# Tuning a nanobody against a clostridial L7ae-like protein

The target, a 50S ribosomal protein L7ae-like protein from Clostridia (possibly one domain of it): MQPDLQDVQFFVGLKQSTEAIKNGTAKKAYIANDADDHIRLPFVALCNEKGVPLEFCETKEKLGKDFGISVCAACAVILK

The starting nanobody, numbered sequentially rather than by an antibody scheme: EVQLVESGGGLVQAGGSLRLSCVASGIGSSLDWLAWYRQPPGNERDWVATIVDSLEVYADSVKGRFTVSRDNAKNTLYLQMNSLEPEDTATYYCWDFYGDIWGQGTLVTVSS

The predicted pose of the binder on its target:
């Protein structure tokens, strides 16, 4: 557990991340390089359209681990 | 509840064109993320194209040949398919991401 994570609200997963990006509450988004194209490509396009900074993570496994969950995650966002 | 109904499938010769429609109906629907998928005979369902907000995103296998569009006044998603190949033969489905709702599918057969 890191102090920064305790002070940071976030969502993990496509549905909640997409909603946050669309409604302007996402501060930064994360997408795994090995996420399936049907997830990754529209997610990247949406971040670019909405002006949300996007970081590419190596794998879904690492992304899940970085956000403190026990499963893989294709994408996530931190909130404003 | 949202319901999706695909139409426009049929038999077409290789090199031909076809336009599929997906009409959305229902109470309280949000149609901001809509997609086309296809299931070739005996195979898994594959992603074809997505329209999210105003953005069009395509699978590599269909780029330059297929165009997705939306008519919000008619709650209709379209897939314009050009330069069709036998490999495009499949049942085509539309999908509403937020409702996790699929249509019943429309069959497209491309003969050589």
């Amino acid at each position: 557990m890191q102090p920064d994570l305790q002070d940071v609200q976030f969502f993990v997963g496509l549905k909640q991340s997409t909603e946050a990006i669309k409604n302007g509450t996402a501060k930064k988004a994360y997408i795994a390089n090995d996420a399936d194209d049907h997830i990754r490509l529209p997610f990247v396009a949406l971040c670019n359209e909405k002006g949300v900074p996007l970081e590419f993570c190596e794998t879904k496994e690492k992304l899940g681990k970085d956000f403190g969950i026990s499963v893989c995650a294709a994408c996530a966002v931190i909130l404003k | 509840e949202v319901q999706l109904v695909e139409s426009g499938g049929g038999l077409v010769q290789a090199g031909g064109s076809l336009r599929l429609s997906c009409v959305a109906s229902g109470i309280g629907s949000s149609l901001d993320w809509l997609a086309w998928y296809r299931q070739p005979p005996g195979n898994e369902r594959d992603w074809v194209a997505t329209i999210v907000d105003s953005l069009e995103v395509y699978a590599d296998s269909v780029k330059g040949r297929f165009t997705v569009s939306r008519d919000n006044a008619k709650n209709t998603l379209y897939l314009q398919m050009n330069s069709l190949e036998p490999e495009d033969t499949a049942t085509y489905y539309c999908w509403d991401f937020y409702g996790d709702i699929w249509g019943q599918g429309t069959l497209v057969t491309v003969s050589s």

Every structure and every change in binding described here is a computed prediction, not a measurement.

## CDR2 and the tip of CDR3

The starting nanobody is our first reference. Its S54, in CDR2, has no steady target contact, while Y98, in CDR3, rests against target K15 and E19 and makes a backbone hydrogen bond to K15. If S54Q/Y98H were made, would you predict a stronger or weaker binder?

Much weaker, with no reliable bound structure. The smaller, more polar histidine may cover the target poorly, although the two replacements cannot be separated.

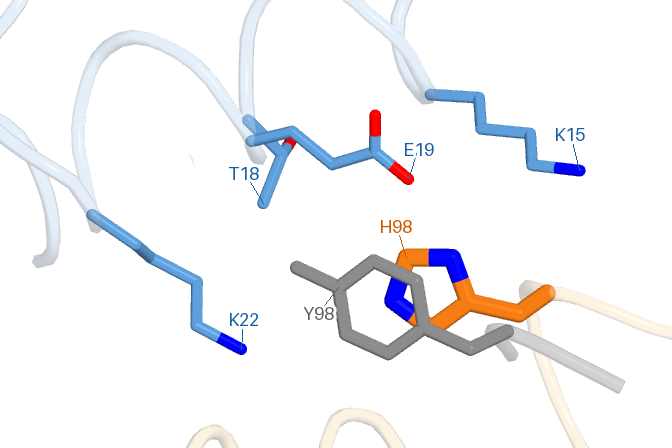
Y98H near target K15, T18, E19 and K22, with the old side chain gray, the new one orange and target residues blue. Dashes in these pictures mark polar contacts in a single prediction; a bond that most other predictions lack is treated as absent in the text.

In CDR2, T50 touches target P42, and L55 lies against target A45, L46 and E49. Is T50V/L55K predicted to gain affinity?

No, predicted affinity falls, and the mutant's placement is uncertain. Lysine might seem a partner for E49, but it also brings charge to a largely nonpolar patch. Losing the threonine hydroxyl could matter too.

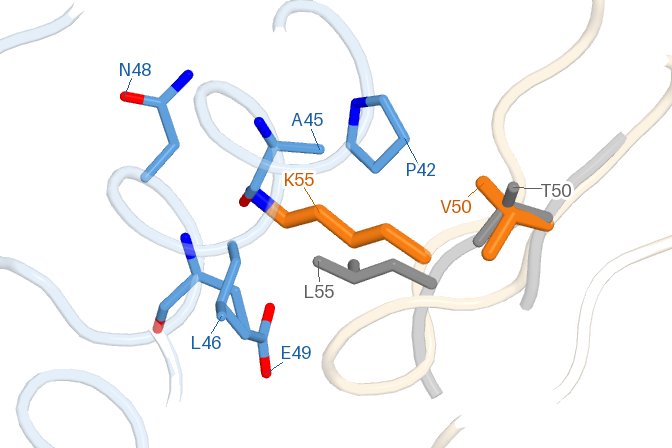
T50V/L55K laid onto the reference's pose, near target P42, A45, L46 and E49.

T50G/Y98F removes the side chain touching target P42 and takes the hydroxyl off the ring beside target K15 and E19. Does this mutant retain, exceed or fall short of the reference's predicted binding?

It falls far short, without a dependable pose. Glycine may leave a gap and loosen the strand, though the lost hydroxyl could also contribute.

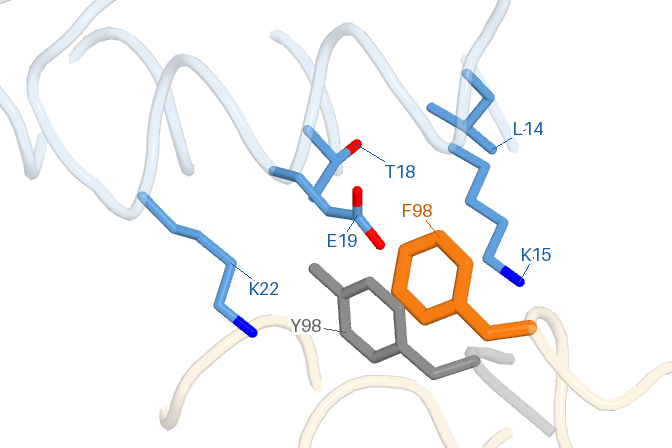
Y98F beside target L14, K15, T18, E19 and K22.

D53, in CDR2, forms a salt bridge with target K50, while Y98 covers target K15 and E19. Can you order D53H/Y98L without worrying about losing binding?

No, binding is expected to drop sharply, and the model cannot settle on a complex. The pair removes both a negative charge and an aromatic face, and either might be responsible.

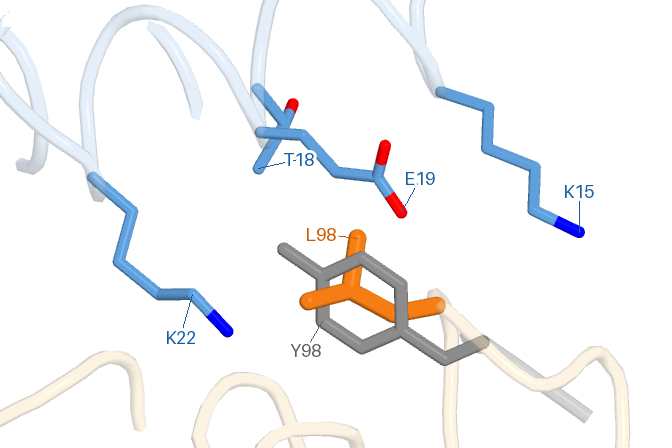
Y98L beside target K15, T18, E19 and K22.

L55Y changes only the leucine lying against target A45, L46 and E49. Might this mutant be expected to bind more poorly?

Yes, far more poorly, with no trustworthy pose. A long, rigid tyrosine probably cannot fit where leucine meets the helix.

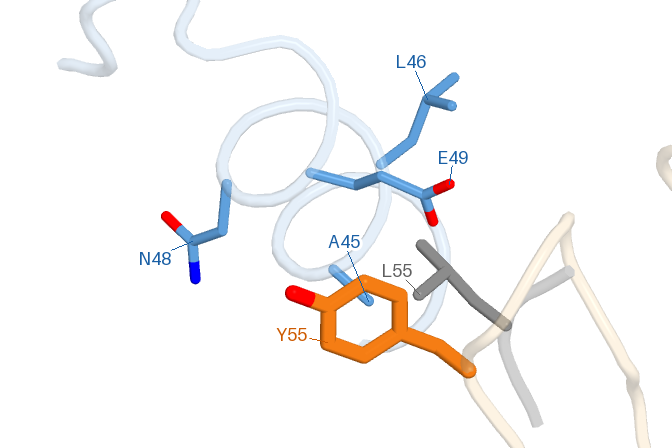
L55Y near target A45, L46, N48 and E49.

Now take D53H alone, replacing the aspartate paired with target K50. Could you say whether the modelled binder attaches better than before?

No, it attaches much less well, and its position is uncertain. A mostly neutral histidine is a poor partner for lysine, so the salt bridge probably matters. Since this replacement is so costly alone, D53H/Y98L tells us little about leucine at 98.

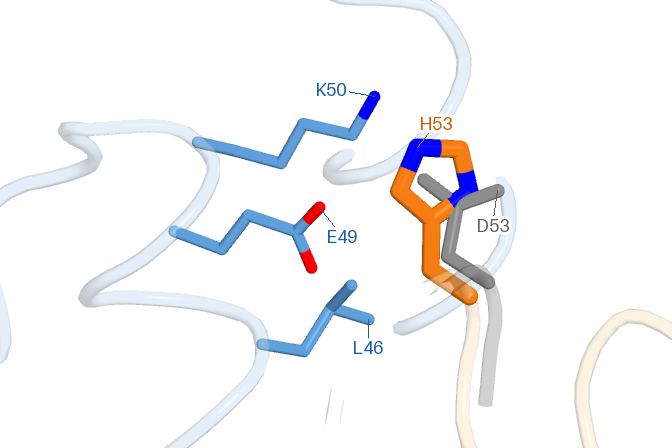
D53H near target L46, E49 and K50.

## Around target L14 and P42

The binder's T50 touches target P42, and F97, in CDR3, sits against target L14 and K15. With T50P/F97Y, would you predict stronger or weaker binding?

Much weaker, with no convincing complex. Proline lacks a backbone NH and may distort the strand, while tyrosine adds a hydroxyl that needs room. Neither explanation is tested separately.

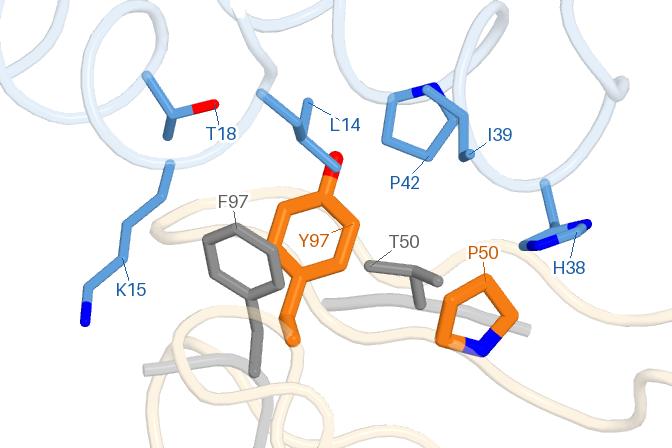
T50P/F97Y among target L14, K15, T18, H38, I39 and P42.

W33, in CDR1, spans target L14, T18 and P42, whereas Y58, in CDR2, only grazes target L41. Does W33S/Y58M raise predicted affinity?

No, it is about unchanged. Neither new residue keeps a steady contact, and the binder's D32 stops packing against target K22. The contacts do not explain this tolerance, which warns us that a large interface residue is not necessarily indispensable.

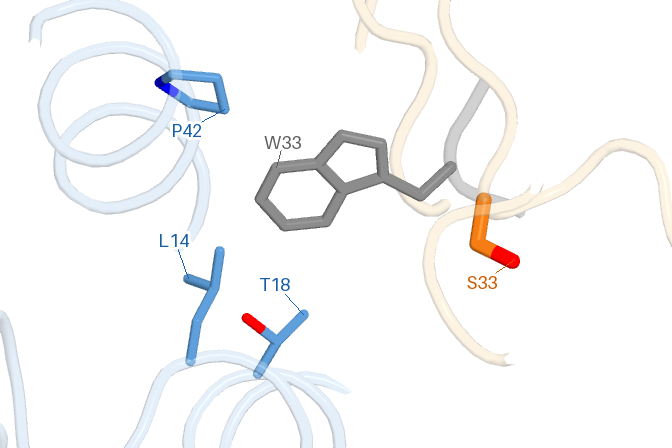
W33S near target L14, T18 and P42.

T50Y/F97V enlarges the residue on target P42 and shrinks the one on target L14 and K15. Does predicted binding match, exceed or fall short of the reference?

It falls well short, and no reliable pose emerges. Tyrosine may crowd P42. Every mutant at 50 so far has fared worse, which hints that threonine suits it, but each carried a second replacement.

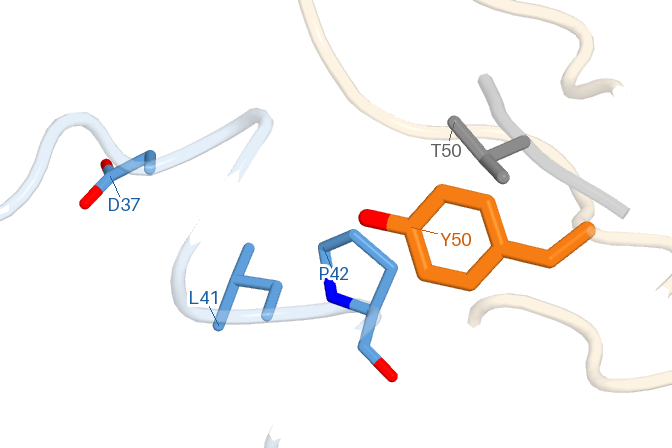
T50Y near target D37, L41 and P42.

F97H alone puts a smaller, more polar ring in place of the phenylalanine against target L14 and K15. Could you order it without expecting to lose binding?

Yes, predicted binding holds steady. Histidine keeps the L14 contact and gives up K15, suggesting that phenylalanine is not essential here. The reference is still the starting design.

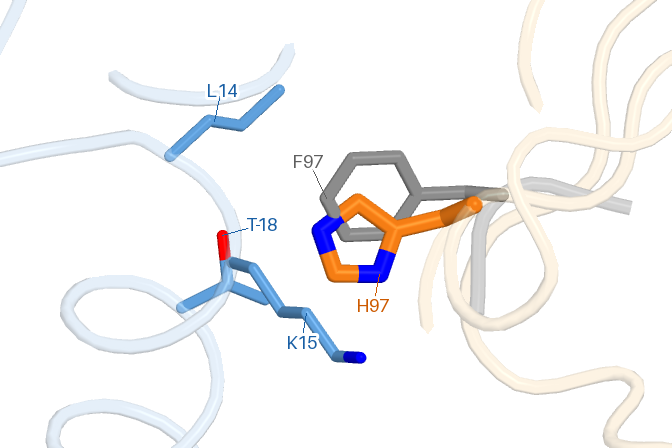
F97H near target L14, K15 and T18.

## The faces of the target helices

Y98W enlarges the ring that lies on target K15 and E19, at the position whose backbone bond reaches K15. Might this mutant be expected to bind more poorly?

No, it should bind better, and it becomes the reference. Tryptophan contacts target K15, E19 and now T18, although the backbone hydrogen bond disappears. Elsewhere, the binder's D53 gains a salt bridge to target K22, and its W47 leaves target P42. The broader ring probably covers more of the helix, including the nonpolar stem of K15.

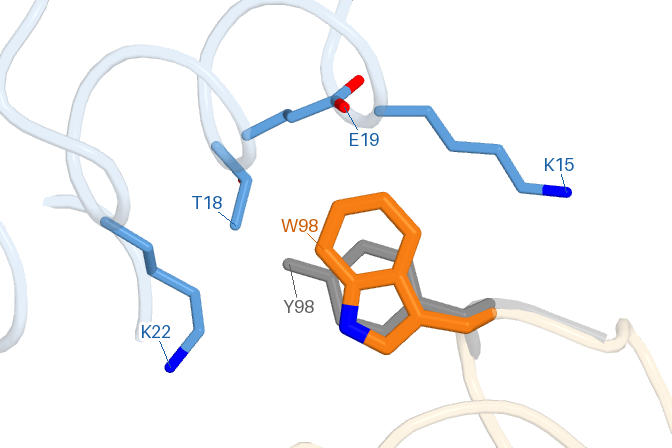
Y98W beside target K15, T18, E19 and K22.

In this reference, V52 of CDR2 scarcely reaches target L46, while L55 meets target A45, L46 and E49. After V52L/L55V, would you say the modelled binder attaches better?

Yes, it does, and both replacements join Y98W in the reference. L52 reaches target P42 and L46, and V55 keeps all three of leucine's partners. The binder's W98 gains target L14, while its W33 loses target T18, F97 loses target K15, and the extra D53 salt bridge goes. Lengthening one side chain while shortening its neighbour plausibly improves the fit, though neither can be credited alone.

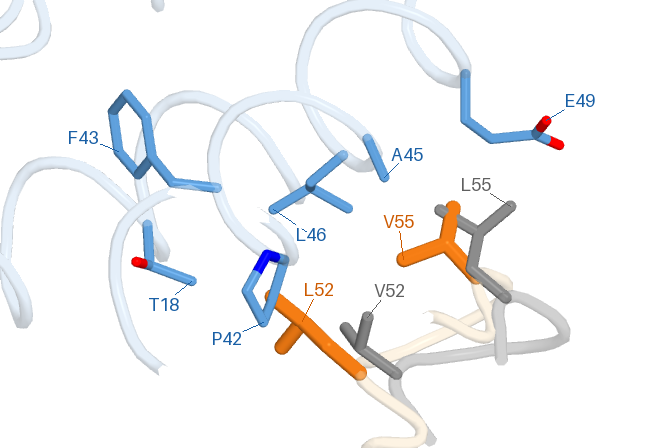
V52L/L55V near target T18, P42, F43, A45, L46 and E49.

G99 follows the tryptophan in CDR3 and has no steady target contact. If G99R were made, would you predict a stronger or weaker binder?

Weaker. Arginine finds no steady partner either, although the binder's W33 regains target T18 and its S54 forms a hydrogen bond to target E49. These contacts do not explain the decline; perhaps the loop needs glycine's flexibility.

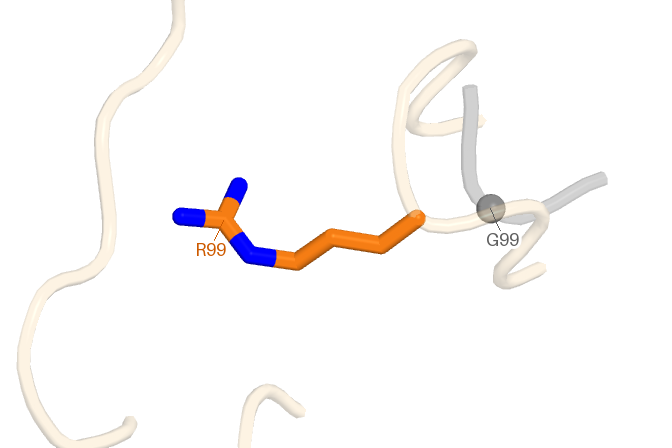
G99R, with no target residue close enough to be drawn.

The binder's L52 now lies on target P42 and L46, and its W98 on target L14, K15 and T18. Is L52F/W98L a predicted gain in affinity?

No, it is a large loss, with no dependable pose. Phenylalanine may overfill one site while leucine covers too little of the other, but their effects cannot be told apart.

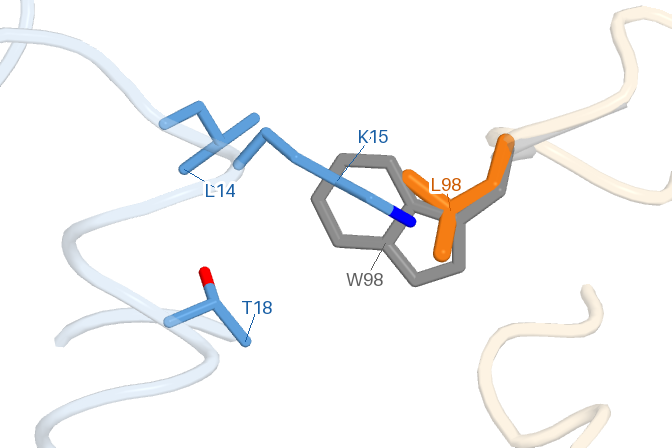
W98L laid onto the reference's pose, near target L14, K15 and T18.

V57, in CDR2, rests against target L41 and P42, and V57I adds one carbon. Does the mutant retain, exceed or fall short of the reference's predicted binding?

It falls far short. Isoleucine keeps both contacts and adds target A45. The binder's W33 picks up target T18 and its S54 bonds to target E49, but W98 loses target L14. The extra bulk may shift the binder out of its preferred fit, so more contacts need not mean a better design.

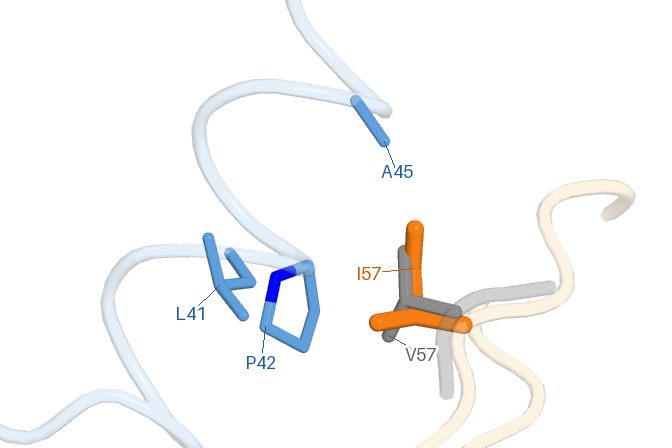
V57I against target L41, P42 and A45.

## CDR1 and the sites at 57 and 97

G28, in CDR1, has no steady target contact, while F97 now touches target L14 and I39. Can you order G28I/F97E without worrying about losing binding?

Yes, predicted binding improves, and this mutant becomes the reference. I28 makes no steady contact, and E97 keeps only L14, so the contacts leave the gain unexplained. Glutamate might suit the positive charge near target K15, though no salt bridge appears, or isoleucine might steady CDR1.

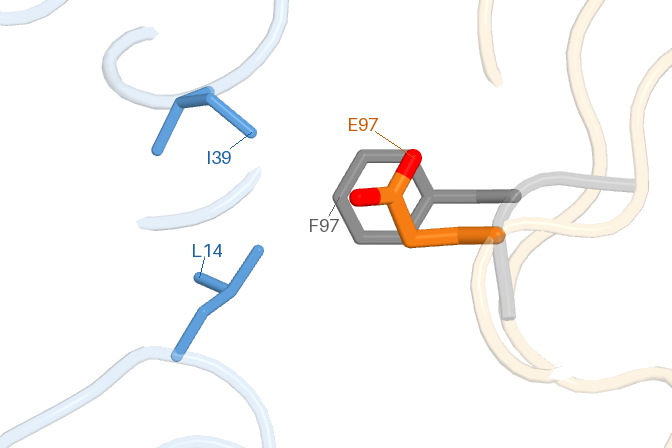
F97E near target L14 and I39.

With G28I/F97E in place, V57 still rests on target L41 and P42. Might V57I be expected to bind more poorly than this reference?

Yes, poorer binding is predicted, though the drop is smaller than before. Isoleucine again adds target A45. Losing ground in two backgrounds suggests that this site has little spare room.

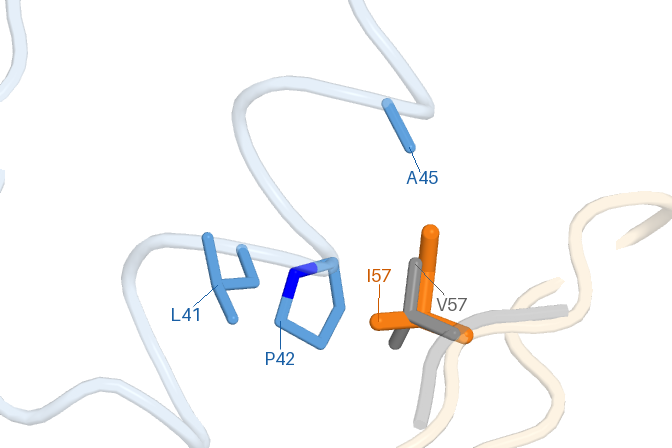
V57I in the G28I/F97E background, against target L41, P42 and A45.

D32, in CDR1, packs against target K22 and forms a salt bridge with it. After D32N, would you expect the binder to attach better?

No, it is predicted to attach less well. Asparagine still lies against K22, with a hydrogen bond replacing the salt bridge, and the binder's L52 gains target T18. Because the shape barely changes, the missing charge is the likely cause.

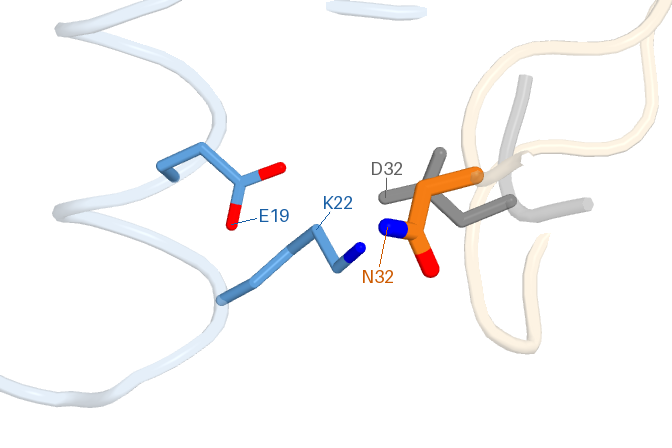
D32N near target E19 and K22.

D32Q/V57T replaces both the aspartate paired with target K22 and the valine on target L41 and P42. Would you call the predicted binder stronger or weaker?

Weaker. Q32 touches and hydrogen-bonds to K22, and T57 keeps valine's contacts. The binder's L52 gains target T18, while W98 loses target L14. The lost charge echoes D32N, and a hydroxyl on a nonpolar patch may also cost something, though this pair cannot show that.

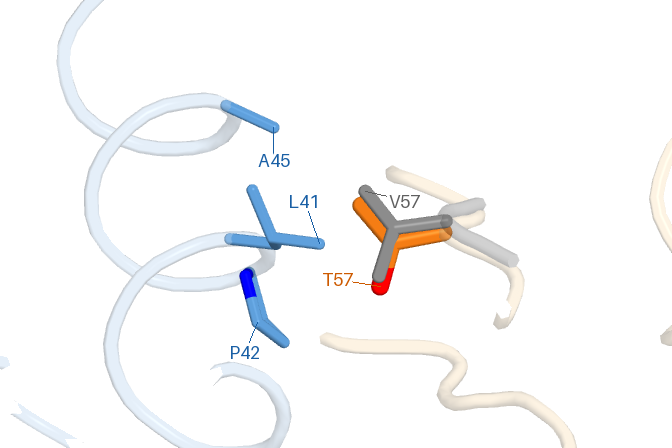
V57T against target L41, P42 and A45.

## The whole interface

The best design carries G28I/V52L/L55V/F97E/Y98W. It is predicted to bind far better than the starting nanobody, with moderate confidence in the modelled interface.

Its sequence: EVQLVESGGGLVQAGGSLRLSCVASGIISSLDWLAWYRQPPGNERDWVATILDSVEVYADSVKGRFTVSRDNAKNTLYLQMNSLEPEDTATYYCWDEWGDIWGQGTLVTVSS

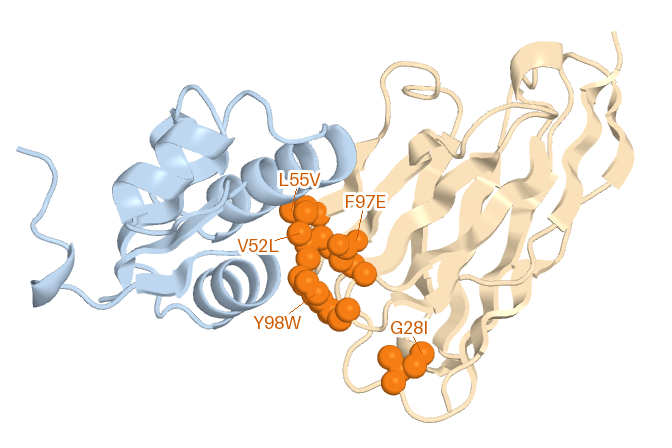
The final complex, with the target pale blue, the binder pale orange and side chains that differ from the start as orange spheres.

The predictions favor acidic residues at binder positions 32 and 53, facing target K22 and K50, and a broad tryptophan at 98 across target L14, K15 and T18. Along the target helix from L41 to E49, they favor modest aliphatic side chains: leucine at 52 together with valine at 55, and valine at 57. Threonine at 50 stays against target P42. The binder's framework residues Y37 and W47 both meet target H38, but neither was varied.

Binder position 97 accepts polar residues that still reach target L14, with glutamate favored in company with I28. Position 33 appears tolerant, on the evidence of one double mutant. The predictions argue against neutralizing either aspartate, placing tyrosine at 55, enlarging 57 or replacing G99 with arginine. On this target, they favor paired charges and closely fitted side chains over simply adding contacts.